# Reading a nanobody interface, side chain by side chain

The surface this nanobody covers centres on a target loop with exposed backbone groups, flanked by aromatic and charged side chains on helices and by a second loop. The target is a carboxymuconolactone decarboxylase-like domain-containing protein from diatoms (Bacillariophyta).

Target sequence: MSTTKKNQGDADDERNYAYVPTSTNFSARYAGPTQLTPEQETLRQSILASRPHTGLSGPFGPWLAVPPIANPSQQLGRVVRYETSLKFRESELVILLTGAKYKSEAEFDIHVQEARRAGVGWDVIHSIPRGKLLSGTTVGGRPLPKDEVEFSLENVKKCMIPMLENEHEECKVQVDETDTTNIEEARRRTKEREVSILLFAAELLDRSTVTDETYAQTKEVLGDDSVLVEITAIIGYYAYVGMTLNVFRIPSAMPPMS

Starting nanobody: EVQLVESGGGLVQPGRSLTLSCAASGFTIEYSSLGWYRQAPGKQRELVAAISARYTNYADSVKGRFTISRDNAKNSIYLQMNSLRPEDTALYYCAIGDPRANYYLPSGFVLYWGQGTQVTVSS

The predicted pose of the binder on its target:
């Protein structure tokens, strides 16, 4: 037994509790066709060719049942994942908000891992208001009083934004080392950008639109309407993914189609 | 086995141009995050340029002088370096990264590094 005296590293370990996926507690209602037609097989190969690292898990099984739906869906997925101007961390934060709004446990579970790879701290992830889980399983890790806080713009502002602003993360944010701006200014600009993206996304998810003020403020920080188009497309695509995973009850650990 | 073979480095006078090339084998680059890093003696490795399927990014010190490009059919990545300066002297590395890094390509997302090609700019 033991040892047990915590030091600064041990305090960080308590905040780094392993995330416990909730979407492994059920099996799929419909995982997609069990035998593929030639059209479905051709499409499966096309999806795999464009996704050498991630494969065919998630919504692709049910989507393959209807190739005219599946093909545009997978093409949009490739673009919003790999072909936007957003940083990996920014995209994953927007996807987590979308999964929280649509109560998609599988989408959220997968993208917690992606957000961690992108450098998002556990305190930020645990602060995301997602309400009572559909599975009834509580999220493990640090006991935050907000585990059952429902998704809303107001709760994102109250619960998540302060954690993001106070994050002591040496995140995987690229800083231009030739810039004469000091490291603290670079971090401030990065956090300002992330906060603007998240408030825009939370407002859109909560209220189905954004005000003129939110639009103008976000555009000023991001510099271009096209980035707002990209954020909107990420939200729309992952709302569609989230609803697909919910309807067909796809767990995050479902293996890719054979 | 994945291999990255850089070429095109050398000794040049200030104001001249070089084109670096990187041929990839054992890996198809089409949807990857790709880039060029450099490291001068005694300095940290820094990202020079990155390219996704759609977007490019450049270090401020090289904007307007350097151009990254890709040729998916040849499975190759290029860096056109114009108006070279002595401070561009470095070992230049080709990098293939996780596609999720898109055009930002932080070093922790690099999957494969080349061996490097030396660029020396001096009169």
């Amino acid at each position: 037994m033991s040892t047990t005296k915590k030091n600064q590293g041990d305090a960080d370990d308590e905040r780094n509790y392993a995330y416990v996926p909730t979407s492994t507690n059920f099996s799929a209602r419909y995982a997609g066709p069990t035998q593929l037609t030639p059209e479905q097989e051709t499409l499966r190969q096309s999806i795999l060719a464009s996704r050498p690292h991630t494969g065919l898990s998630g919504p692709f099984g049910p989507w393959l049942a209807v190739p005219p739906i599946a093909n545009p869906s997978q093409q949009l997925g490739r673009v919003v994942r790999y072909e936007t101007s957003l940083k990996f961390r920014e995209s994953e934060l927007v996807i987590l908000l979308t999964g929280a709004k649509y109560k998609s446990e599988a989408e959220f579970d997968i993208h917690v891992q992606e957000a961690r790879r992108a450098g998002v701290g556990w305190d930020v992830i645990h602060s995301i208001p997602r309400g009572k889980l559909l599975s009834g399983t509580t999220v493990g890790g640090r006991p935050l009083p907000k585990d059952e806080v429902e998704f809303s713009l107001e709760n994102v502002k109250k619960c998540m934004i302060p954690m993001l602003e106070n994050e002591h993360e040496e995140c995987k944010v690229q800083v231009d080392e030739t810039d004469t701006t000091n490291i603290e200014e670079a971090r401030r600009r990065t956090k300002e950008r992330e906060v603007s993206i998240l408030l825009f996304a939370a407002e859109l998810l909560d209220r189905s639109t954004v005000t003129d003020e939110t639009y103008a403020q976000t555009k000023e920080v991001l510099g271009d309407d096209s980035v707002l188009v990209e954020i909107t497309a990420i939200i729309g695509y992952y709302a569609y993914v989230g609803m697909t995973l919910n309807v067909f009850r796809i767990p995050s650990a479902m293996p890719p189609m054979s | 086995e994945v291999q990255l073979v850089e070429s095109g480095g050398g000794l040049v006078q200030p104001g001249r141009s070089l084109t670096l090339s990187c041929a990839a084998s054992g890996f198809t680059i089409e949807y990857s995050s790709l880039g060029w890093y450099r490291q001068a003696p005694g300095k940290q490795r820094e990202l020079v340029a990155a390219i996704s399927a759609r977007y490019t990014n450049y270090a401020d010190s090289v904007k307007g002088r350097f151009t990254i490009s890709r040729d998916n059919a040849k499975n190759s990545i290029y860096l056109q370096m114009n108006s070279l300066r002595p401070e561009d002297t470095a070992l230049y590395y080709c990098a293939i990264g996780d596609p999720r890094a898109n055009y930002y390509l932080p070093s922790g997302f690099v999957l494969y590094w080349g061996q490097g090609t030396q660029v020396t700019v001096s009169s």

Every structure here is a computer model, and every effect on binding is predicted from those models rather than measured. Numbering is sequential along each chain and follows no antibody scheme. Each mutant is built on and compared with the baseline, the best design so far.

## CDR3 and the central loop

Does a binder carrying p.Leu105Ile bind better or worse than the baseline? Worse; predicted binding drops. Binder Leu105 has no steady target contact, yet the mutant cannot be placed reliably. Branching nearer the backbone might disturb CDR3, but the contacts offer no explanation.

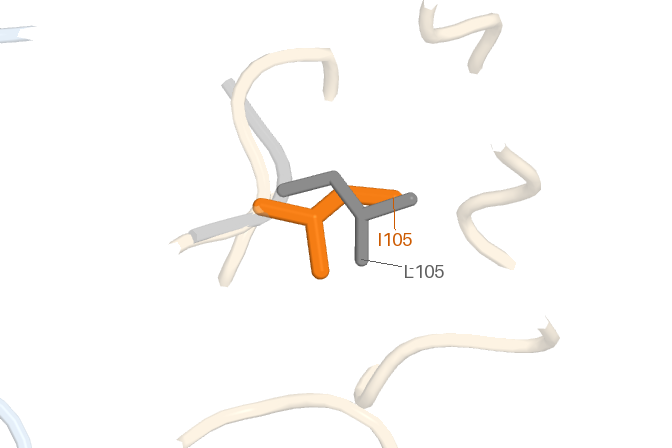
The p.Leu105Ile site, old side chain gray and new orange, with no target residue (blue in other close-ups) near enough to draw. These views use one predicted model apiece and draw its polar contacts as dashes; some don't hold up in repeat predictions, and the text doesn't count them.

Does p.Phe109Gly disrupt association with the target? Yes, modelled association is severely disrupted. Binder Phe109 rests against target Phe88 and Arg117, and with glycine no convincing pose emerges. Removing the ring probably costs both that packing and some loop rigidity.

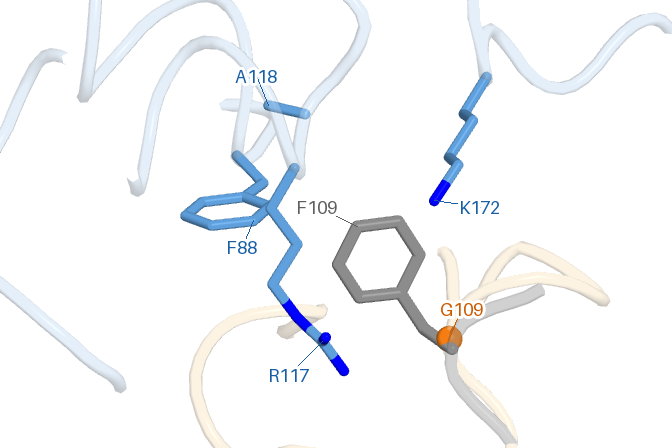
The p.Phe109Gly mutant laid onto the baseline pose, near target Phe88 and Arg117.

With p.Tyr104Glu, is binding tightened or loosened? Tightened, by the look of the prediction, and this mutant becomes the baseline. Binder Glu104 keeps tyrosine's contact with target Lys87 and adds a hydrogen bond to the backbone of target Phe88. A carboxylate plausibly suits a spot offering a backbone amide beside a lysine. The pose shifts, parting binder Asp60 from the like-charged target Asp179 and breaking binder Asn102's hydrogen bond to the target's Leu86 backbone.

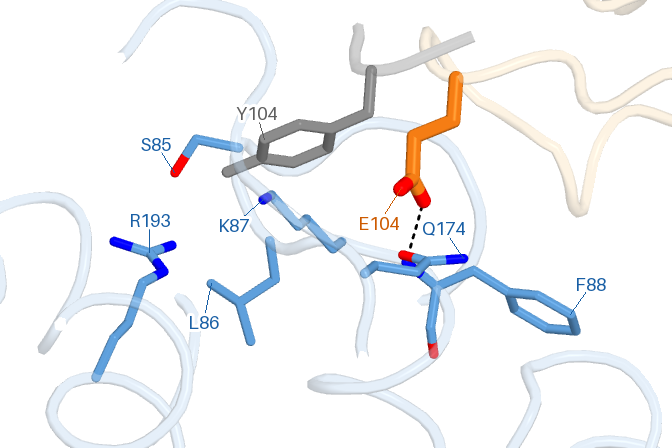
The p.Tyr104Glu site with target Leu86, Lys87 and Phe88.

## CDR2 and CDR3 along the target backbone

If p.Ser52Lys + p.Glu104Tyr were built, would it beat the baseline? Probably not; it is predicted to fall far short. Binder Ser52 only grazes target Tyr82, whereas lysine lies against it and bonds to its backbone. In a shifted pose, the restored Tyr104 touches target Lys87 and Asp176 but loses the bond to target Phe88. Undoing the previous gain likely explains part of the drop; lysine's share is unknown.

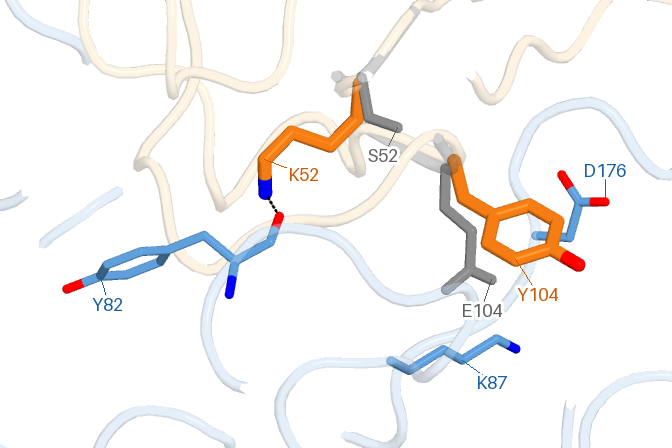
The p.Ser52Lys + p.Glu104Tyr sites with target Tyr82, Lys87 and Asp176, the old binder laid onto the new pose.

What verdict would you give p.Asn57Arg + p.Tyr103Phe? Unfavourable; computed binding goes down. Binder position 57, previously without a steady partner, gains a salt bridge to target Asp176. Binder Phe103 touches target Ser85 and Leu86 but lacks tyrosine's hydrogen bond to the Ser85 backbone. That loss may outweigh the new bridge, though the two effects cannot be separated.

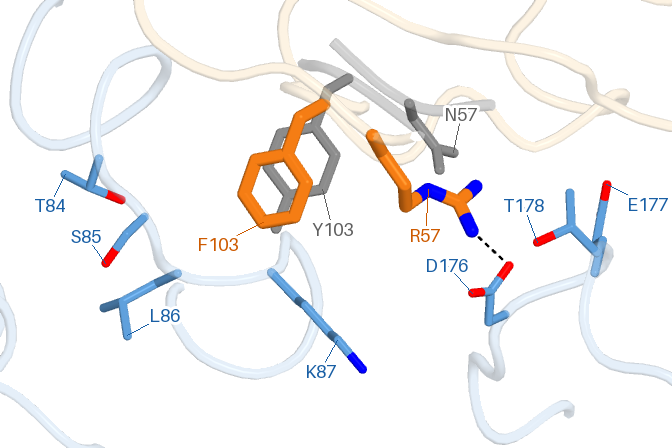
The p.Asn57Arg + p.Tyr103Phe sites with target Ser85, Leu86 and Asp176.

How would you characterise the effect of p.Tyr103Ala? Very unfavourable: predicted binding suffers heavily. Alanine is too short to reproduce the way binder Tyr103 covers and bonds to target Ser85, and the mutant has no dependable pose. This tyrosine appears to be an anchor.

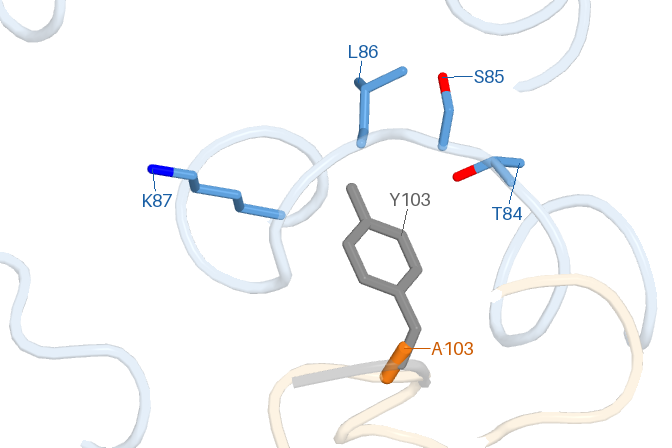
The p.Tyr103Ala site beside target Thr84, Ser85, Leu86 and Lys87.

Suppose you are considering ordering p.Tyr55His: does it bind better or worse? Neither; it is predicted to be about the same, so the baseline keeps tyrosine. Binder Tyr55 lies along target Glu83, Thr84 and Ser85 and hydrogen-bonds to target Glu230. Histidine gives up Glu230 but bonds to the backbone of those loop residues, still nestling against Thr84 and Ser85. The two polar rings seem to make an even trade.

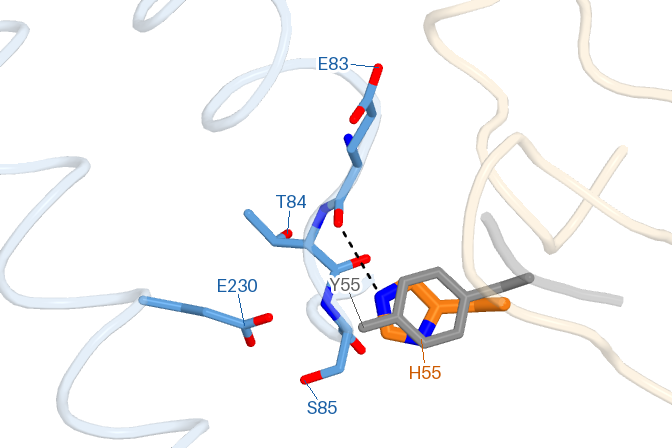
The p.Tyr55His site with target Glu83, Thr84, Ser85 and Glu230.

## The CDR3 base and the loop's flanks

Does p.Val110Gln disrupt association? Yes, severely, according to the model. Binder Val110 has no lasting contact with the target, so lost contacts do not explain why the mutant's placement becomes uncertain. Valine may instead support the shape of CDR3 next to binder Phe109.

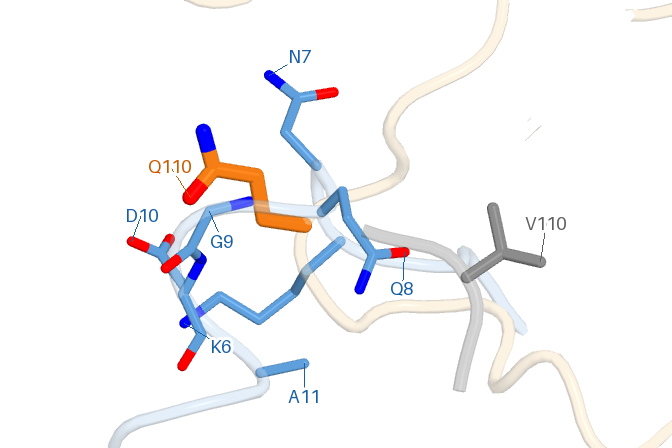
The p.Val110Gln mutant laid onto the baseline pose, near target Lys6 through Ala11.

Does p.Ser52Thr + p.Glu104Asp tighten or loosen binding? It loosens it, going by the prediction. Binder Thr52, like serine, just brushes target Tyr82. Binder Asp104 forms a salt bridge with target Lys87 but loses the backbone bond to target Phe88, and the shifted pose separates binder Ala53 from target Glu83. Glutamate's extra reach may matter more than charge pairing, although threonine could also contribute.

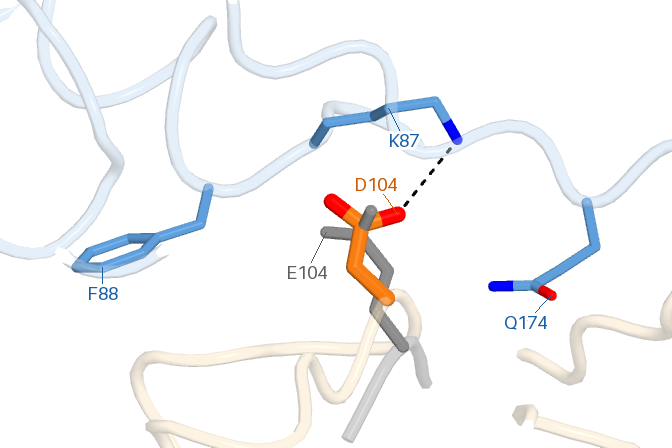
The p.Glu104Asp site with target Lys87, Phe88 and Gln174.

Assuming p.Ser52Met + p.Tyr103Leu were made, would it outdo the baseline? Probably not; expected binding is far weaker, with no trustworthy pose. Methionine adds bulk near target Tyr82, while leucine replaces the ring that sits on target Ser85. The result fits an anchoring role for binder Tyr103 without isolating it.

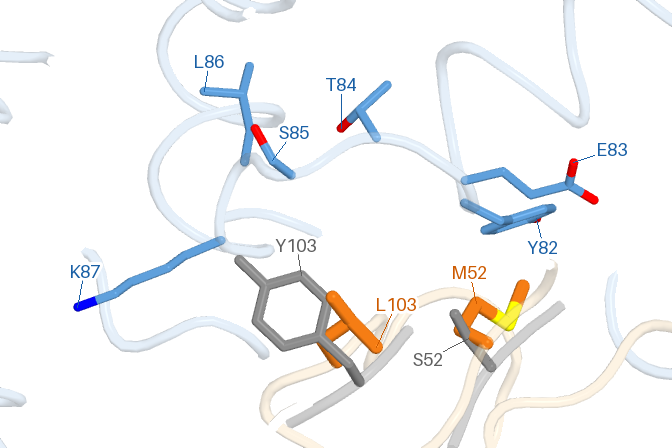
The p.Ser52Met + p.Tyr103Leu sites along target Tyr82 through Lys87.

What is your verdict on p.Tyr55Phe + p.Glu104Lys? Strongly unfavourable; predicted binding falls sharply, and the model cannot settle on an arrangement. Phenylalanine lacks the hydroxyl that binder Tyr55 can offer target Glu230, and lysine brings a positive charge to the position facing target Lys87. Either or both could be responsible.

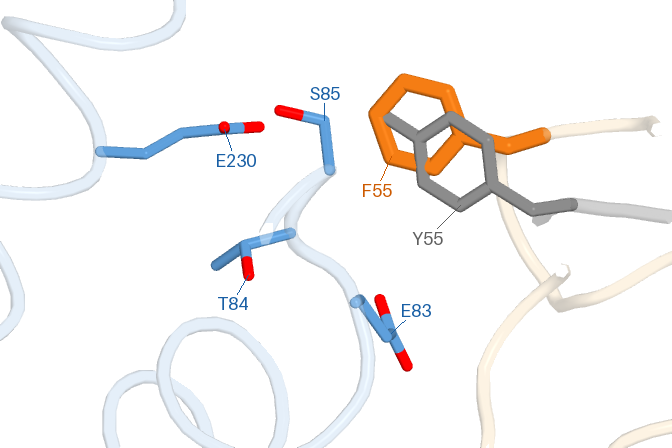
The p.Tyr55Phe site with target Glu83, Thr84, Ser85 and Glu230.

## The aromatic patch and its charged surroundings

How would you describe the effect of p.Arg100Trp? Unfavourable: modelled binding suffers. Binder Arg100 leans on target Tyr82 and Phe88 and forms a salt bridge with target Glu114, despite the target's nearby Arg117. Tryptophan keeps the aromatic contacts, reaches target Thr54 and Arg81 and hydrogen-bonds to Tyr82, while binder Asp98 pairs with Arg117. These gains apparently do not repay the lost bridge to Glu114.

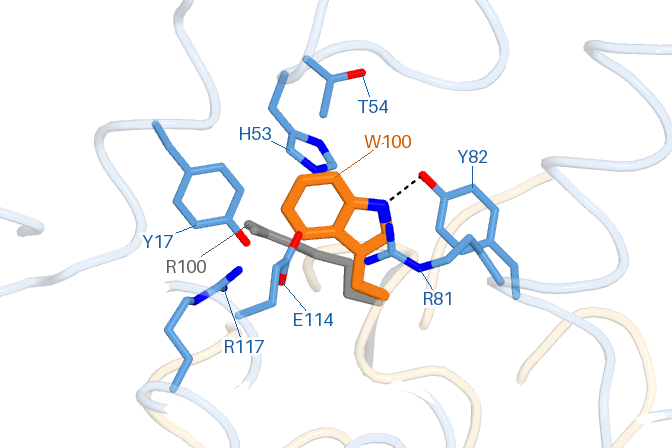
The p.Arg100Trp site with target Thr54, Arg81, Tyr82, Glu114 and Arg117.

If you ordered p.Tyr103Arg + p.Phe109Ile, should you expect better or worse binding? Much worse; computed binding drops steeply. The binder loses its rings against target Ser85 and against target Phe88 and Arg117, and no credible pose remains. Both positions are sensitive when changed alone, so both may contribute.

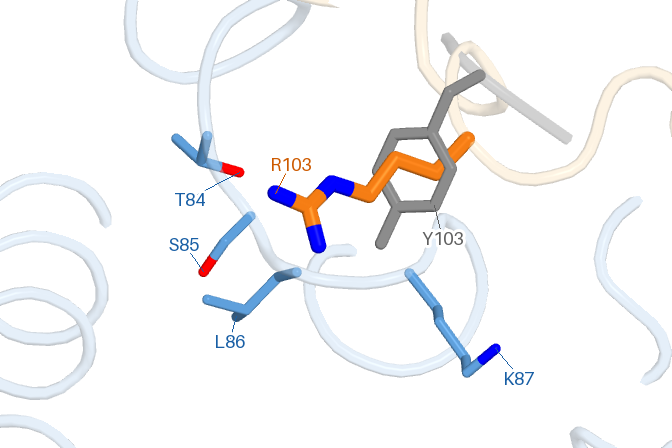
The p.Tyr103Arg site with target Thr84, Ser85, Leu86 and Lys87.

Does p.Tyr55Asp disrupt association? Yes, the predicted disruption is large, and the binder's position becomes unclear. Aspartate removes the ring lying along the central loop and puts a negative charge near target Glu83 and Glu230. Since histidine is tolerated here, lost packing and repulsion are both plausible causes.

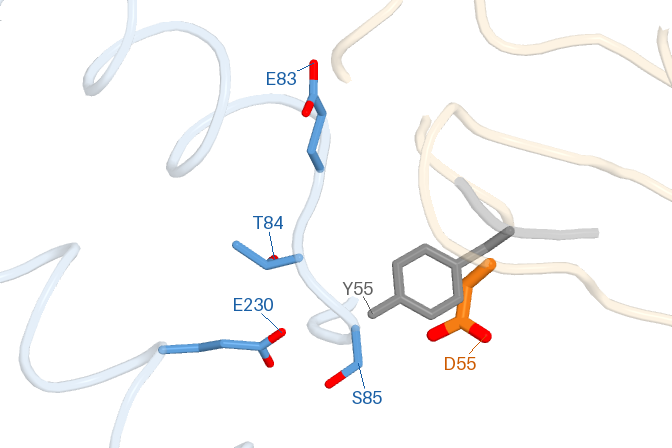
The p.Tyr55Asp site with target Glu83, Thr84, Ser85 and Glu230.

With p.Ala53Arg + p.Pro99Gln, is binding tightened or loosened? Greatly tightened in the prediction, making this the new baseline. Where binder Ala53 simply touches target Glu83, arginine adds a salt bridge, though it also approaches the like-charged target Arg78. Binder Pro99 contacts target Pro52 and Tyr82; glutamine keeps Tyr82, meets target His53 and hydrogen-bonds to the target's Ser50 backbone. As the pose shifts, binder Phe27 reaches target His53 and binder Arg100 leaves target Tyr82. The longer polar side chains seem to find partners the old ones could not bond with, but neither can be credited alone.

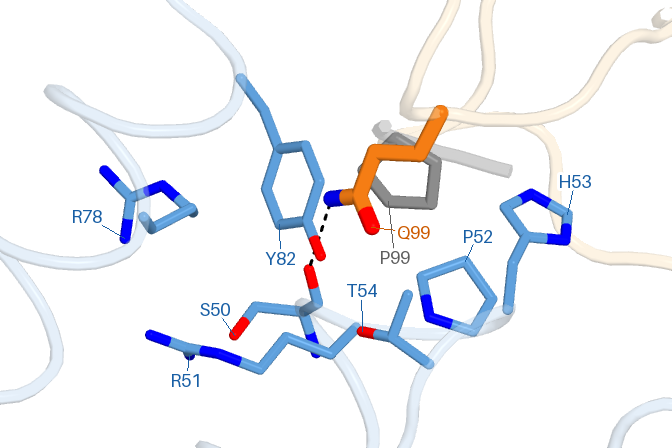
The p.Pro99Gln site with target Ser50, Pro52, His53 and Tyr82.

## The whole interface

The best design carries p.Ala53Arg + p.Pro99Gln + p.Tyr104Glu. Its interface is modelled with confidence, and it is predicted to bind far better than the starting nanobody.

Final sequence: EVQLVESGGGLVQPGRSLTLSCAASGFTIEYSSLGWYRQAPGKQRELVAAISRRYTNYADSVKGRFTISRDNAKNSIYLQMNSLRPEDTALYYCAIGDQRANYELPSGFVLYWGQGTQVTVSS

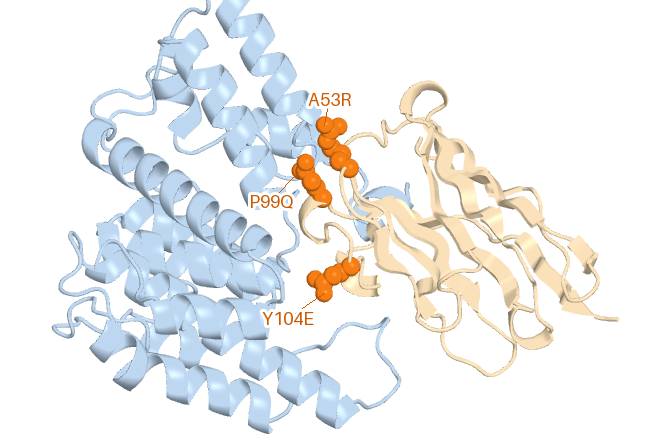
The final complex, target pale blue and binder pale orange, with side chains that differ from the start as orange spheres.

Along the target's central loop, the predictions favour tyrosine at binder position 103 and a polar ring, tyrosine or histidine, at 55. They prefer glutamate at 104, beside target Lys87, although its backbone bond to target Phe88 is absent from the final model. Against target Phe88, they favour binder Phe109 together with Arg100, whose charge pairs with target Glu114. They also favour binder Arg53 and Gln99 as a pair, reaching target Glu83 and the target's Ser50 backbone.

The same predictions argue against stripping the binder's rings at 103 or 109, placing aspartate at 55, or trading the charge at 100 for bulk. Binder Leu105 and Val110 are best kept despite lacking steady target contacts, and Ser52 is the cautious choice, since its replacements appear only in losing pairs. Extra contacts alone do not ensure better predicted binding, particularly when they cost an existing hydrogen bond or salt bridge.